How does one antibody grip a surface that is greasy in one place and crowded with charges in another? This site on a BRCT domain-containing protein from Azospirillum ramasamyi sets a nonpolar helix face beside loops carrying both acidic and basic side chains. A binder has to cover the first while finding partners for the second.

The target sequence is: MPCPYQPFLAGFVTHSYAFAVTGELTGLSREAVMARILALGGSWHHSVRKDTDYLVVGHAPGATKLDTAAARRAKYGKPDTIDEAQFFAMVAASVGGTTR

The starting antibody Fv is: VH: EVQLQESGPSLVKPSQTLSLTCSVTGDSITMNAWSWIRKFPGNKLEYMGYIVALGQTFYHPSLKSRISITRDTSKNQHYLQLSSVTTEDTATYYCANRVTGYWGEGTLVTVSA VL: DIVLTQSPATLSVTPGDSVSLSCRASQSDDIDIHWYQQKSHESPRLLIKYDSILNSGIPSRFSGSGSGTDFTLSINSVETEDFGMYFCQQQKNHLTTFGGGTKLEIK

Predicted structure:
């Protein structure tokens, strides 16, 4: 079945960014998300770190990762929290934007 | 079942280009990221670089002037070229799946006059 | 470059002993450590990823811990099949480096 990817912005470059995940995703397991990020050259962070760029928030997210993300964003300006739809749009754009 | 197999000459002369092939079966190279790593005599490992699913490459800075990693998606192969070799490039060369951490069997390349 | 220093260089043990192998990073910039085993005439095998996550198919006697600059691979009750080389690895900013290795050998 098709992934919940949305067509969208050219030029997003997944390999420039590091991702962490909290909660359960509807479309893919966490392992599958990690594998996709790594295959595109991005970084996977098991916990939210000072150099984490995005926290992907699924269903029933863990309070610890959300609190850590807020604290680090206040201190370092990142990560941004994004939902599943935003994450899949970024992945789709990376595929479309790097085909040149 | 995914398999990785390195192939190429076992002997290369100084100043020549070392060229190796990694043949992948059981998985598409466009769905993963692929690394080249070498092990020197004395058990020292050096990560040389990798190519990602969409074809972008990343190289160790010490090798950047001499290394090229390429692929042929129709053959499901990726390639290492290392130019201007010296005897210090003698090593066992491995390809690996960067996502799963699975390595090929490795191939010994000796650089000797 | 982040330098990984493994110690000891060689660790001699009797089967059944429990052991810890050290990997120290030159910087504390929130790195992840992966651990590989390489037996004689074999390819490296991934044991632990992201500091503490056991790779699929790896016996539970292996575990990883640590943070900051100090990381440890532990083997609870060494078996004869565990002798060989152990390497730590890190990845940051697309730069991957390995430690110098620890040889685990029979006493």
């Amino acid at each position: 079945m098709p992934c919940p990817y949305q067509p969208f912005l050219a030029g997003f470059v997944t390999h420039s960014y590091a991702f962490a995940v909290t909660g359960e995703l509807t479309g893919l397991s966490r392992e599958a998300v990690m594998a996709r990020i790594l295959a595109l050259g991005g970084s996977w962070h098991h916990s939210v770190r000072k150099d984490t760029d995005y926290l992907v928030v699924g269903h029933a997210p863990g309070a610890t990762k959300l609190d850590t993300a807020a604290a680090r964003r206040a201190k370092y300006g990142k990560p941004d929290t994004i939902d599943e739809a935003q994450f899949f749009a970024m992945v789709a754009a990376s595929v479309g934007g790097t085909t040149r | 079942e995914v398999q990785l197999q390195e192939s190429g000459p076992s002997l290369v002369k100084p100043s020549q280009t070392l060229s190796l092939t990694c043949s992948v079966t059981g998985d598409s190279i466009t769905m993963n990221a692929w690394s080249w790593i070498r092990k020197f005599p004395g058990n020292k490992l050096e990560y040389m670089g990798y190519i990602v699913a969409l074809g972008q490459t990343f190289y160790h800075p010490s090798l950047k002037s001499r290394i090229s990693i390429t692929r042929d998606t129709s053959k499901n192969q990726h390639y290492l070229q290392l130019s201007s070799v010296t005897t210090e490039d003698t090593a066992t060369y491995y390809c690996a799946n960067r996502v799963t951490g699975y390595w090929g069997e490795g191939t010994l390349v000796t650089v000797s006059a | 470059d982040i330098v990984l220093t493994q110690s000891p260089a060689t660790l001699s043990v009797t089967p059944g002993d429990s052991v810890s192998l050290s990997c120290r990073a030159s910087q504390s910039d929130d790195i992840d450590i992966h651990w590989y085993q390489q037996k004689s005439h074999e390819s490296p095998r991934l044991l632990i990823k992201y500091d503490s996550i056991l790779n699929s198919g790896i016996p539970s006697r292996f575990s990883g811990s640590g943070s900051g600059t100090d990381f440890t691979l532990s083997i609870n009750s060494v078996e004869t099949e565990d002798f060989g080389m152990y390497f730590c690895q890190q990845q940051k900013n697309h730069l991957t480096t390995f430690g110098g290795g620890t040889k685990l050998e029979i006493k």

HC and LC mark the antibody's heavy and light chains, each numbered sequentially; residues without either label belong to the target. All structures and binding outcomes here are computed, not measured.

## Design 1: HC F58Q, HC V99F, LC D32G

In the starting design, our first lead, HC Phe58 rests against His15, HC Val99 sits on the helix at Ala35, Leu38 and Ala39, and LC Asp32 forms a salt bridge with Arg49. Replacing them is predicted to diminish binding sharply. No reliable pose emerges, so crowding at the helix and loss of the charge pair are only possible explanations.

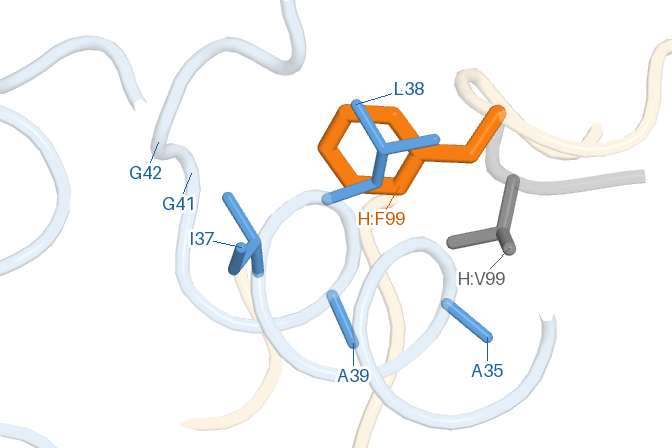
HC V99F overlaid on the earlier design's pose near Ala35, Leu38 and Ala39, with the old side chain gray, the new one orange and target residues blue. Here and below, any dashes link polar atoms that lie close in one sampled model; the description keeps to bonds found in a majority of the models.

## Design 2: HC Y50W, LC D32L, LC K92P

HC Tyr50 grazes Gly41, LC Asp32 pairs with Arg49, and LC Lys92 pairs with Asp51 while lying near the like-charged Arg49. Predicted affinity is far lower. The complex cannot be modelled with confidence, but neither leucine nor proline can supply the charge it replaces.

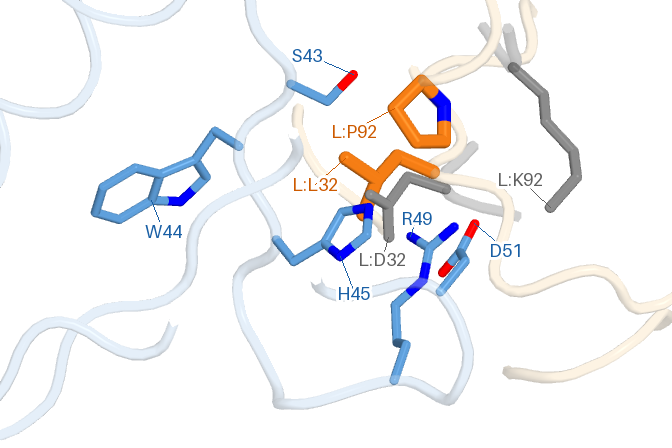
LC D32L and K92P overlaid on the earlier design's pose near Arg49 and Asp51.

## Design 3: LC I31Y, LC K92Y, LC N93R

LC Ile31 only brushes Arg49, LC Lys92 lies between Asp51 and Arg49, and LC Asn93 has no consistent partner. This design scores above the start and becomes the current lead.

Both tyrosines make only light contact. LC Arg93, however, forms salt bridges with Asp51 and Asp53 and hydrogen-bonds to the Asp51 backbone. Moving the positive charge along by one position plausibly serves the acidic patch better and eases repulsion from Arg49, although Lys78 is now nearby.

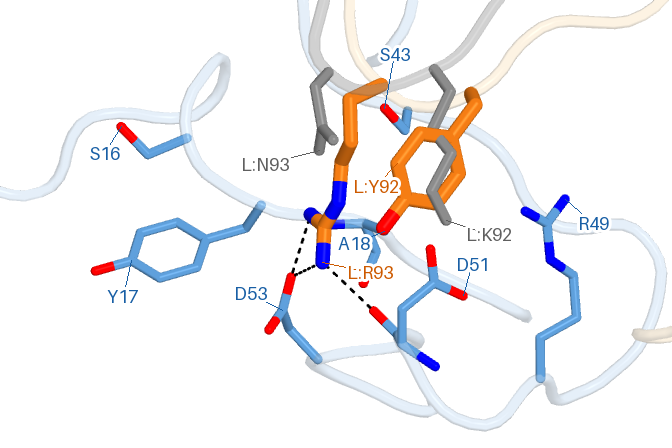
LC N93R and K92Y beside Arg49, Asp51 and Asp53.

## Design 4: LC Y50E, LC Y92W

LC Tyr50 lies against Met34, Trp44 and His46, while LC Tyr92 skims Asp51. The pair of substitutions is expected to reduce affinity. LC Glu50 hydrogen-bonds to Trp44 and His46, and LC Trp92 to Asp51, but the Met34 contact is gone. Those new bonds may not repay the loss of aromatic packing.

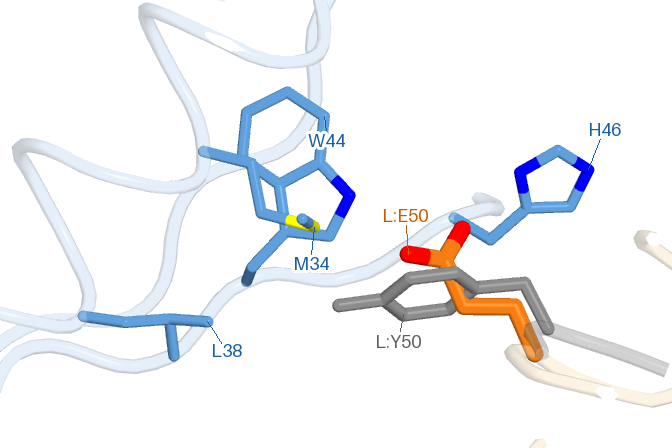
LC Y50E among Met34, Trp44 and His46.

## Design 5: HC Y50F, LC I53V, LC R93I

HC Tyr50 is at the edge of Gly41, LC Ile53 leans on His46, and LC Arg93 holds Asp51 and Asp53. The result scores below the current lead. HC Phe50 still grazes Gly41, but the shorter LC Val53 loses His46. LC Ile93 offers just a backbone hydrogen bond to Ser43, and HC Gln56 gains a bond to His15. Neither appears to make up for the lost salt bridges and packing.

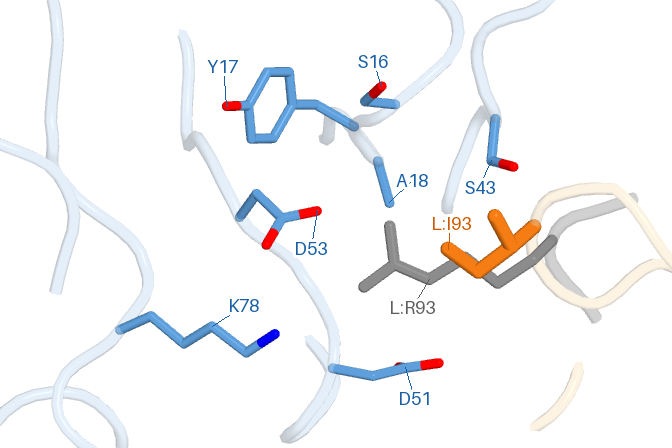
LC R93I near Ser43, Asp51 and Asp53.

## Design 6: HC A53Y, HC V99D, LC H94N

HC Ala53 nestles against Ala39, backbone bonded to backbone, and HC Val99 covers the same helix. LC His94 touches His15 and bonds to its backbone. Expected affinity drops steeply, and no dependable pose is found. A bulky ring and a carboxylate could both be awkward against this close-fitting, nonpolar face.

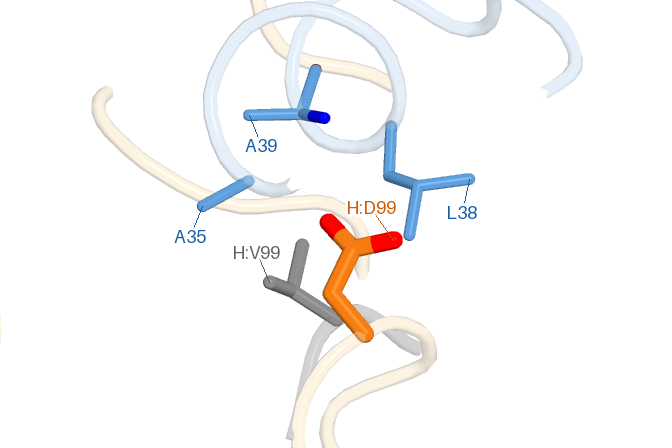
HC V99D overlaid on the earlier design's pose beside Ala35, Leu38 and Ala39.

## Design 7: HC L54Y, LC D29Q, LC R93H

HC Leu54 contacts Leu40, LC Asp29 lies against Lys50, and LC Arg93 engages the acidic patch. These substitutions are predicted to diminish binding greatly. HC Tyr54 keeps Leu40 and adds a hydrogen bond to His15, but LC Gln29 loses its partner and LC His93 hardly reaches Ser43 or Asp51. Shorter and mostly neutral, histidine is probably a poor stand-in for arginine here.

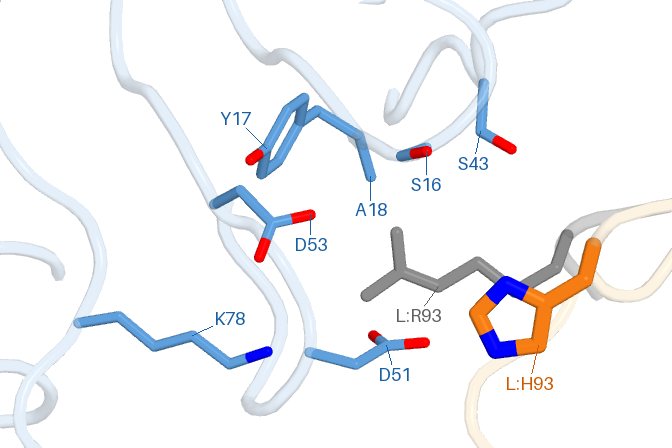
LC R93H near Ser43, Asp51 and Asp53.

## Design 8: HC I29V, HC M31E, LC D30E

HC Ile29 makes no lasting target contact, HC Met31 brushes Ala39, and LC Asp30 only skims Arg49 and Arg72. Predicted affinity is higher, making this the current lead.

The HC contacts are essentially unchanged. LC Glu30 hydrogen-bonds through its backbone to Arg49, though its charge sits near Asp51. A longer acidic side chain may suit this largely basic region, but the contacts explain the gain only in part.

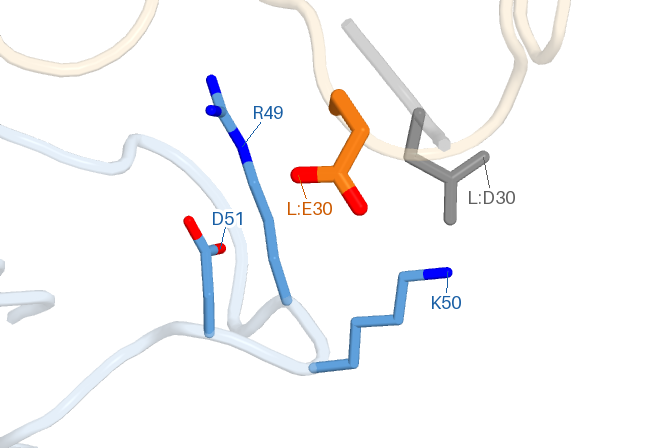
LC D30E beside Arg49, Lys50 and Asp51, with the old binder overlaid on the new pose.

## Design 9: LC Y50W, LC Y92E, LC R93D

LC Tyr50 covers Met34, Trp44 and His46, while LC Tyr92 grazes Asp51 and LC Arg93 pairs with Asp51 and Asp53. The design scores far below the current lead.

LC Trp50 keeps the same partners. LC Glu92 finds none, and LC Asp93 bonds to Ser43 but faces the like charge of Asp51. Repulsion may unsettle the wider interface, since the LC Asp32 salt bridge to Arg49 and the LC His94 packing on His15 also vanish.

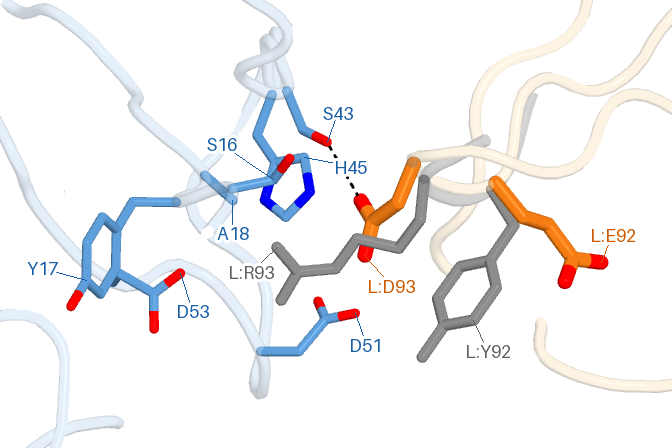
LC R93D and Y92E near Ser43, Asp51 and Asp53.

## Design 10: HC L54F, LC Y50H, LC R93Q

HC Leu54 sits on Leu40, LC Tyr50 spans Met34, Trp44 and His46, and LC Arg93 again pairs with the aspartates. Together the substitutions are expected to reduce affinity substantially. HC Phe54 retains Leu40, but LC His50 gives up Met34, and LC Gln93 makes only a backbone bond to Ser43. The pattern suggests that polarity alone cannot replace the positive charge.

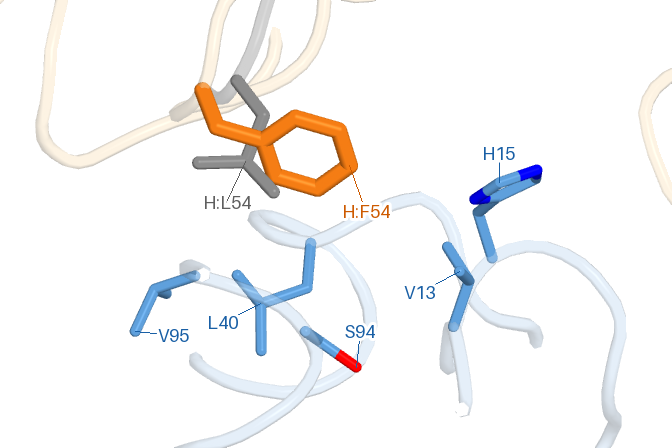
HC L54F near His15, Leu40 and Val95.

## Design 11: HC F58L, HC V99K, LC Y92F

HC Phe58 meets His15, HC Val99 covers Ala35, Leu38 and Ala39, and LC Tyr92 lightly touches Asp51. Predicted affinity is lower. HC Leu58 loses His15 and HC Lys99 keeps only Ala35, while LC Phe92 settles against Asp51. Elsewhere, HC Gln56 shifts from His15 to Phe12, and LC Tyr50 loses Met34. Thinner packing is the likely cost.

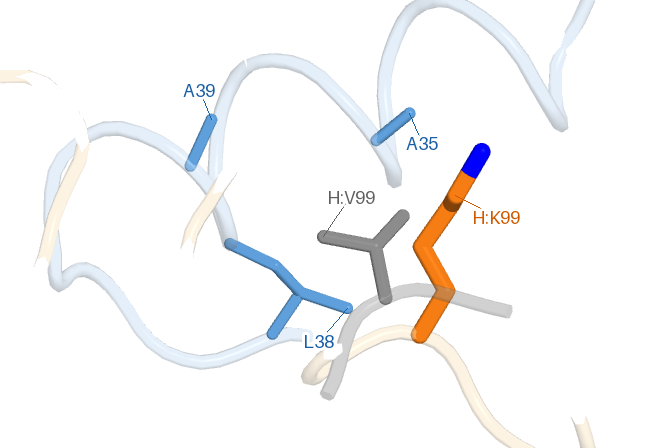
HC V99K beside Ala35, Leu38 and Ala39.

## Design 12: HC R98G, LC Y31R, LC D32G

HC Arg98 brushes Leu38 and Gly42, LC Tyr31 grazes Arg49, and LC Asp32 forms its salt bridge with that arginine. A large loss of binding is predicted, with no trustworthy pose to inspect. Removing an acid and adding a base beside Arg49 could turn attraction into repulsion, and the glycines may loosen their loops.

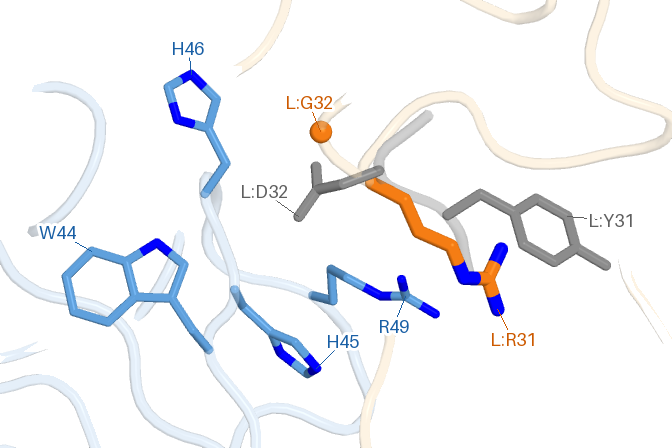
LC Y31R and D32G near His46 and Arg49.

## Design 13: HC V52T, HC Q56N

HC Val52 rests on Leu40 and Gly41, and HC Gln56 on His15. These substitutions are predicted to boost binding, and the design takes over as the current lead.

HC Thr52 keeps Leu40 and HC Asn56 keeps His15. Gly41 now contacts the unchanged HC Tyr50, which also hydrogen-bonds to its backbone. The substitutions may let the tyrosine settle against this loop, where glycine leaves the main chain accessible.

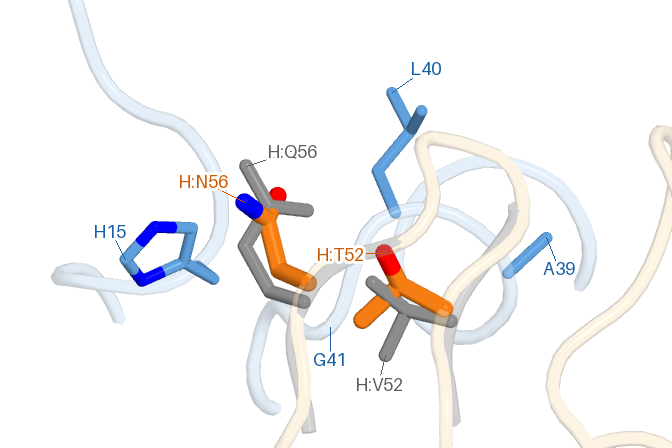
HC V52T and Q56N near His15, Leu40 and Gly41.

## Design 14: HC F58G, LC E30P

HC Phe58 lies against His15. In the current lead, LC Glu30 bonds to Arg49 and the Lys50 backbone and forms a salt bridge with Arg72. This design scores far lower.

HC Gly58 loses His15, and LC Pro30, with neither a charge nor a backbone NH, only skims Arg49. LC Asp29 takes over the Lys50 and Arg72 interactions, and LC Asp51 pairs with Arg49. That is apparently not enough, as HC Tyr50 releases Gly41 and LC Arg93 loses its bond to the target's Asp51 backbone.

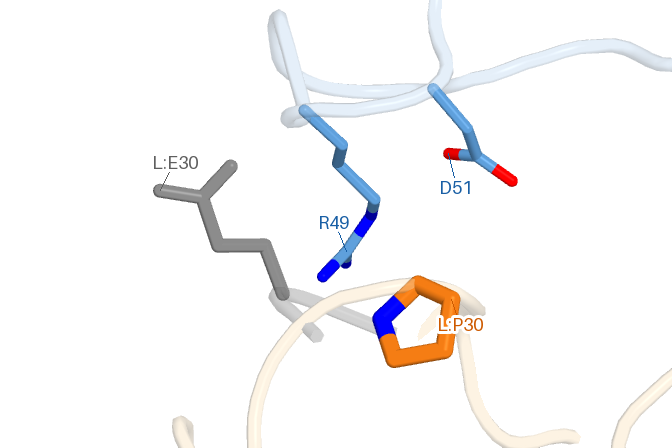
LC E30P beside target Arg49 and Asp51, with the old binder overlaid on the new pose.

## Design 15: HC E31M, HC F58Y

HC Glu31 grazes Ala39, and HC Phe58 stays against His15. The combination is expected to reduce affinity. The restored HC Met31 also only grazes Ala39. HC Tyr58 adds a hydrogen bond to His15, but HC Asn56 loses that residue and HC Tyr50 loses its bond to Gly41. The added hydroxyl may disturb its neighbors, though the methionine could also contribute.

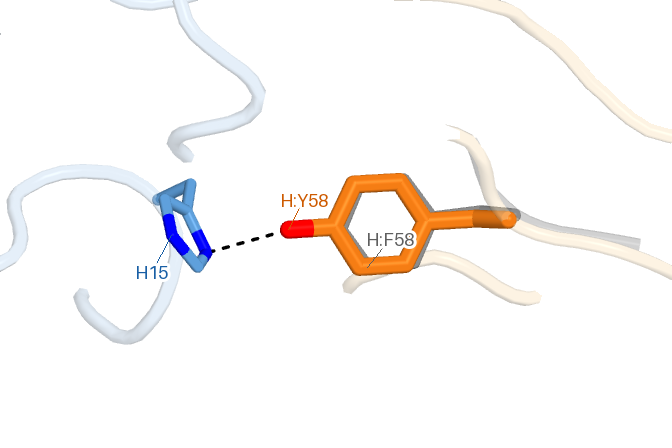
HC F58Y beside His15.

## What this target wants

Design 13 is the best overall, with a confidently modelled interface and predicted affinity far above the start. It carries HC I29V, M31E, V52T and Q56N, plus LC D30E, I31Y, K92Y and N93R.

Its sequence is: VH: EVQLQESGPSLVKPSQTLSLTCSVTGDSVTENAWSWIRKFPGNKLEYMGYITALGNTFYHPSLKSRISITRDTSKNQHYLQLSSVTTEDTATYYCANRVTGYWGEGTLVTVSA VL: DIVLTQSPATLSVTPGDSVSLSCRASQSDEYDIHWYQQKSHESPRLLIKYDSILNSGIPSRFSGSGSGTDFTLSINSVETEDFGMYFCQQQYRHLTTFGGGTKLEIK

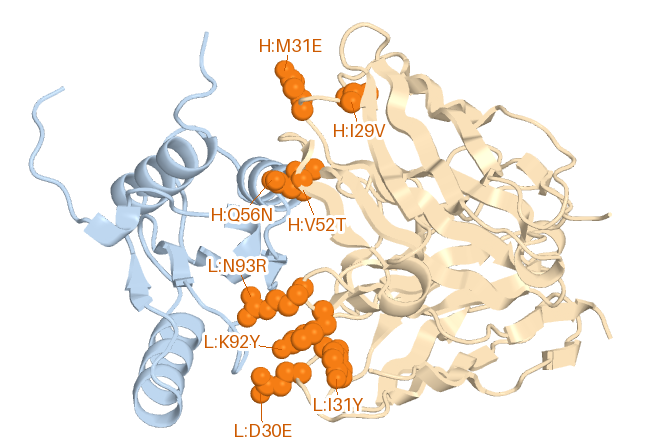
The final complex, with the target pale blue, the binder pale orange and side chains that differ from the start as orange spheres.

Substitutions always came in groups, so individual credit remains an inference. On the helix, the predictions favor compact nonpolar side chains: HC Ala33, Ala53 and Val99 around Ala39, and HC Leu54 on Leu40. They favor rings at HC Phe58 and LC His94 against His15, and at LC Tyr50 over Met34, Trp44 and His46. HC Thr52 and Asn56 accompany a useful-looking bond from HC Tyr50 to the Gly41 backbone.

In the loops, the predictions favor matched charges: LC Asp29, Glu30 and Asp32 facing Lys50, Arg72 and Arg49, and LC Arg93 facing the acidic patch at Asp51 and Asp53. They disfavor designs that remove LC Asp32 or Arg93, put bulk or charge at HC position 99, or gain a hydrogen bond at the expense of existing packing.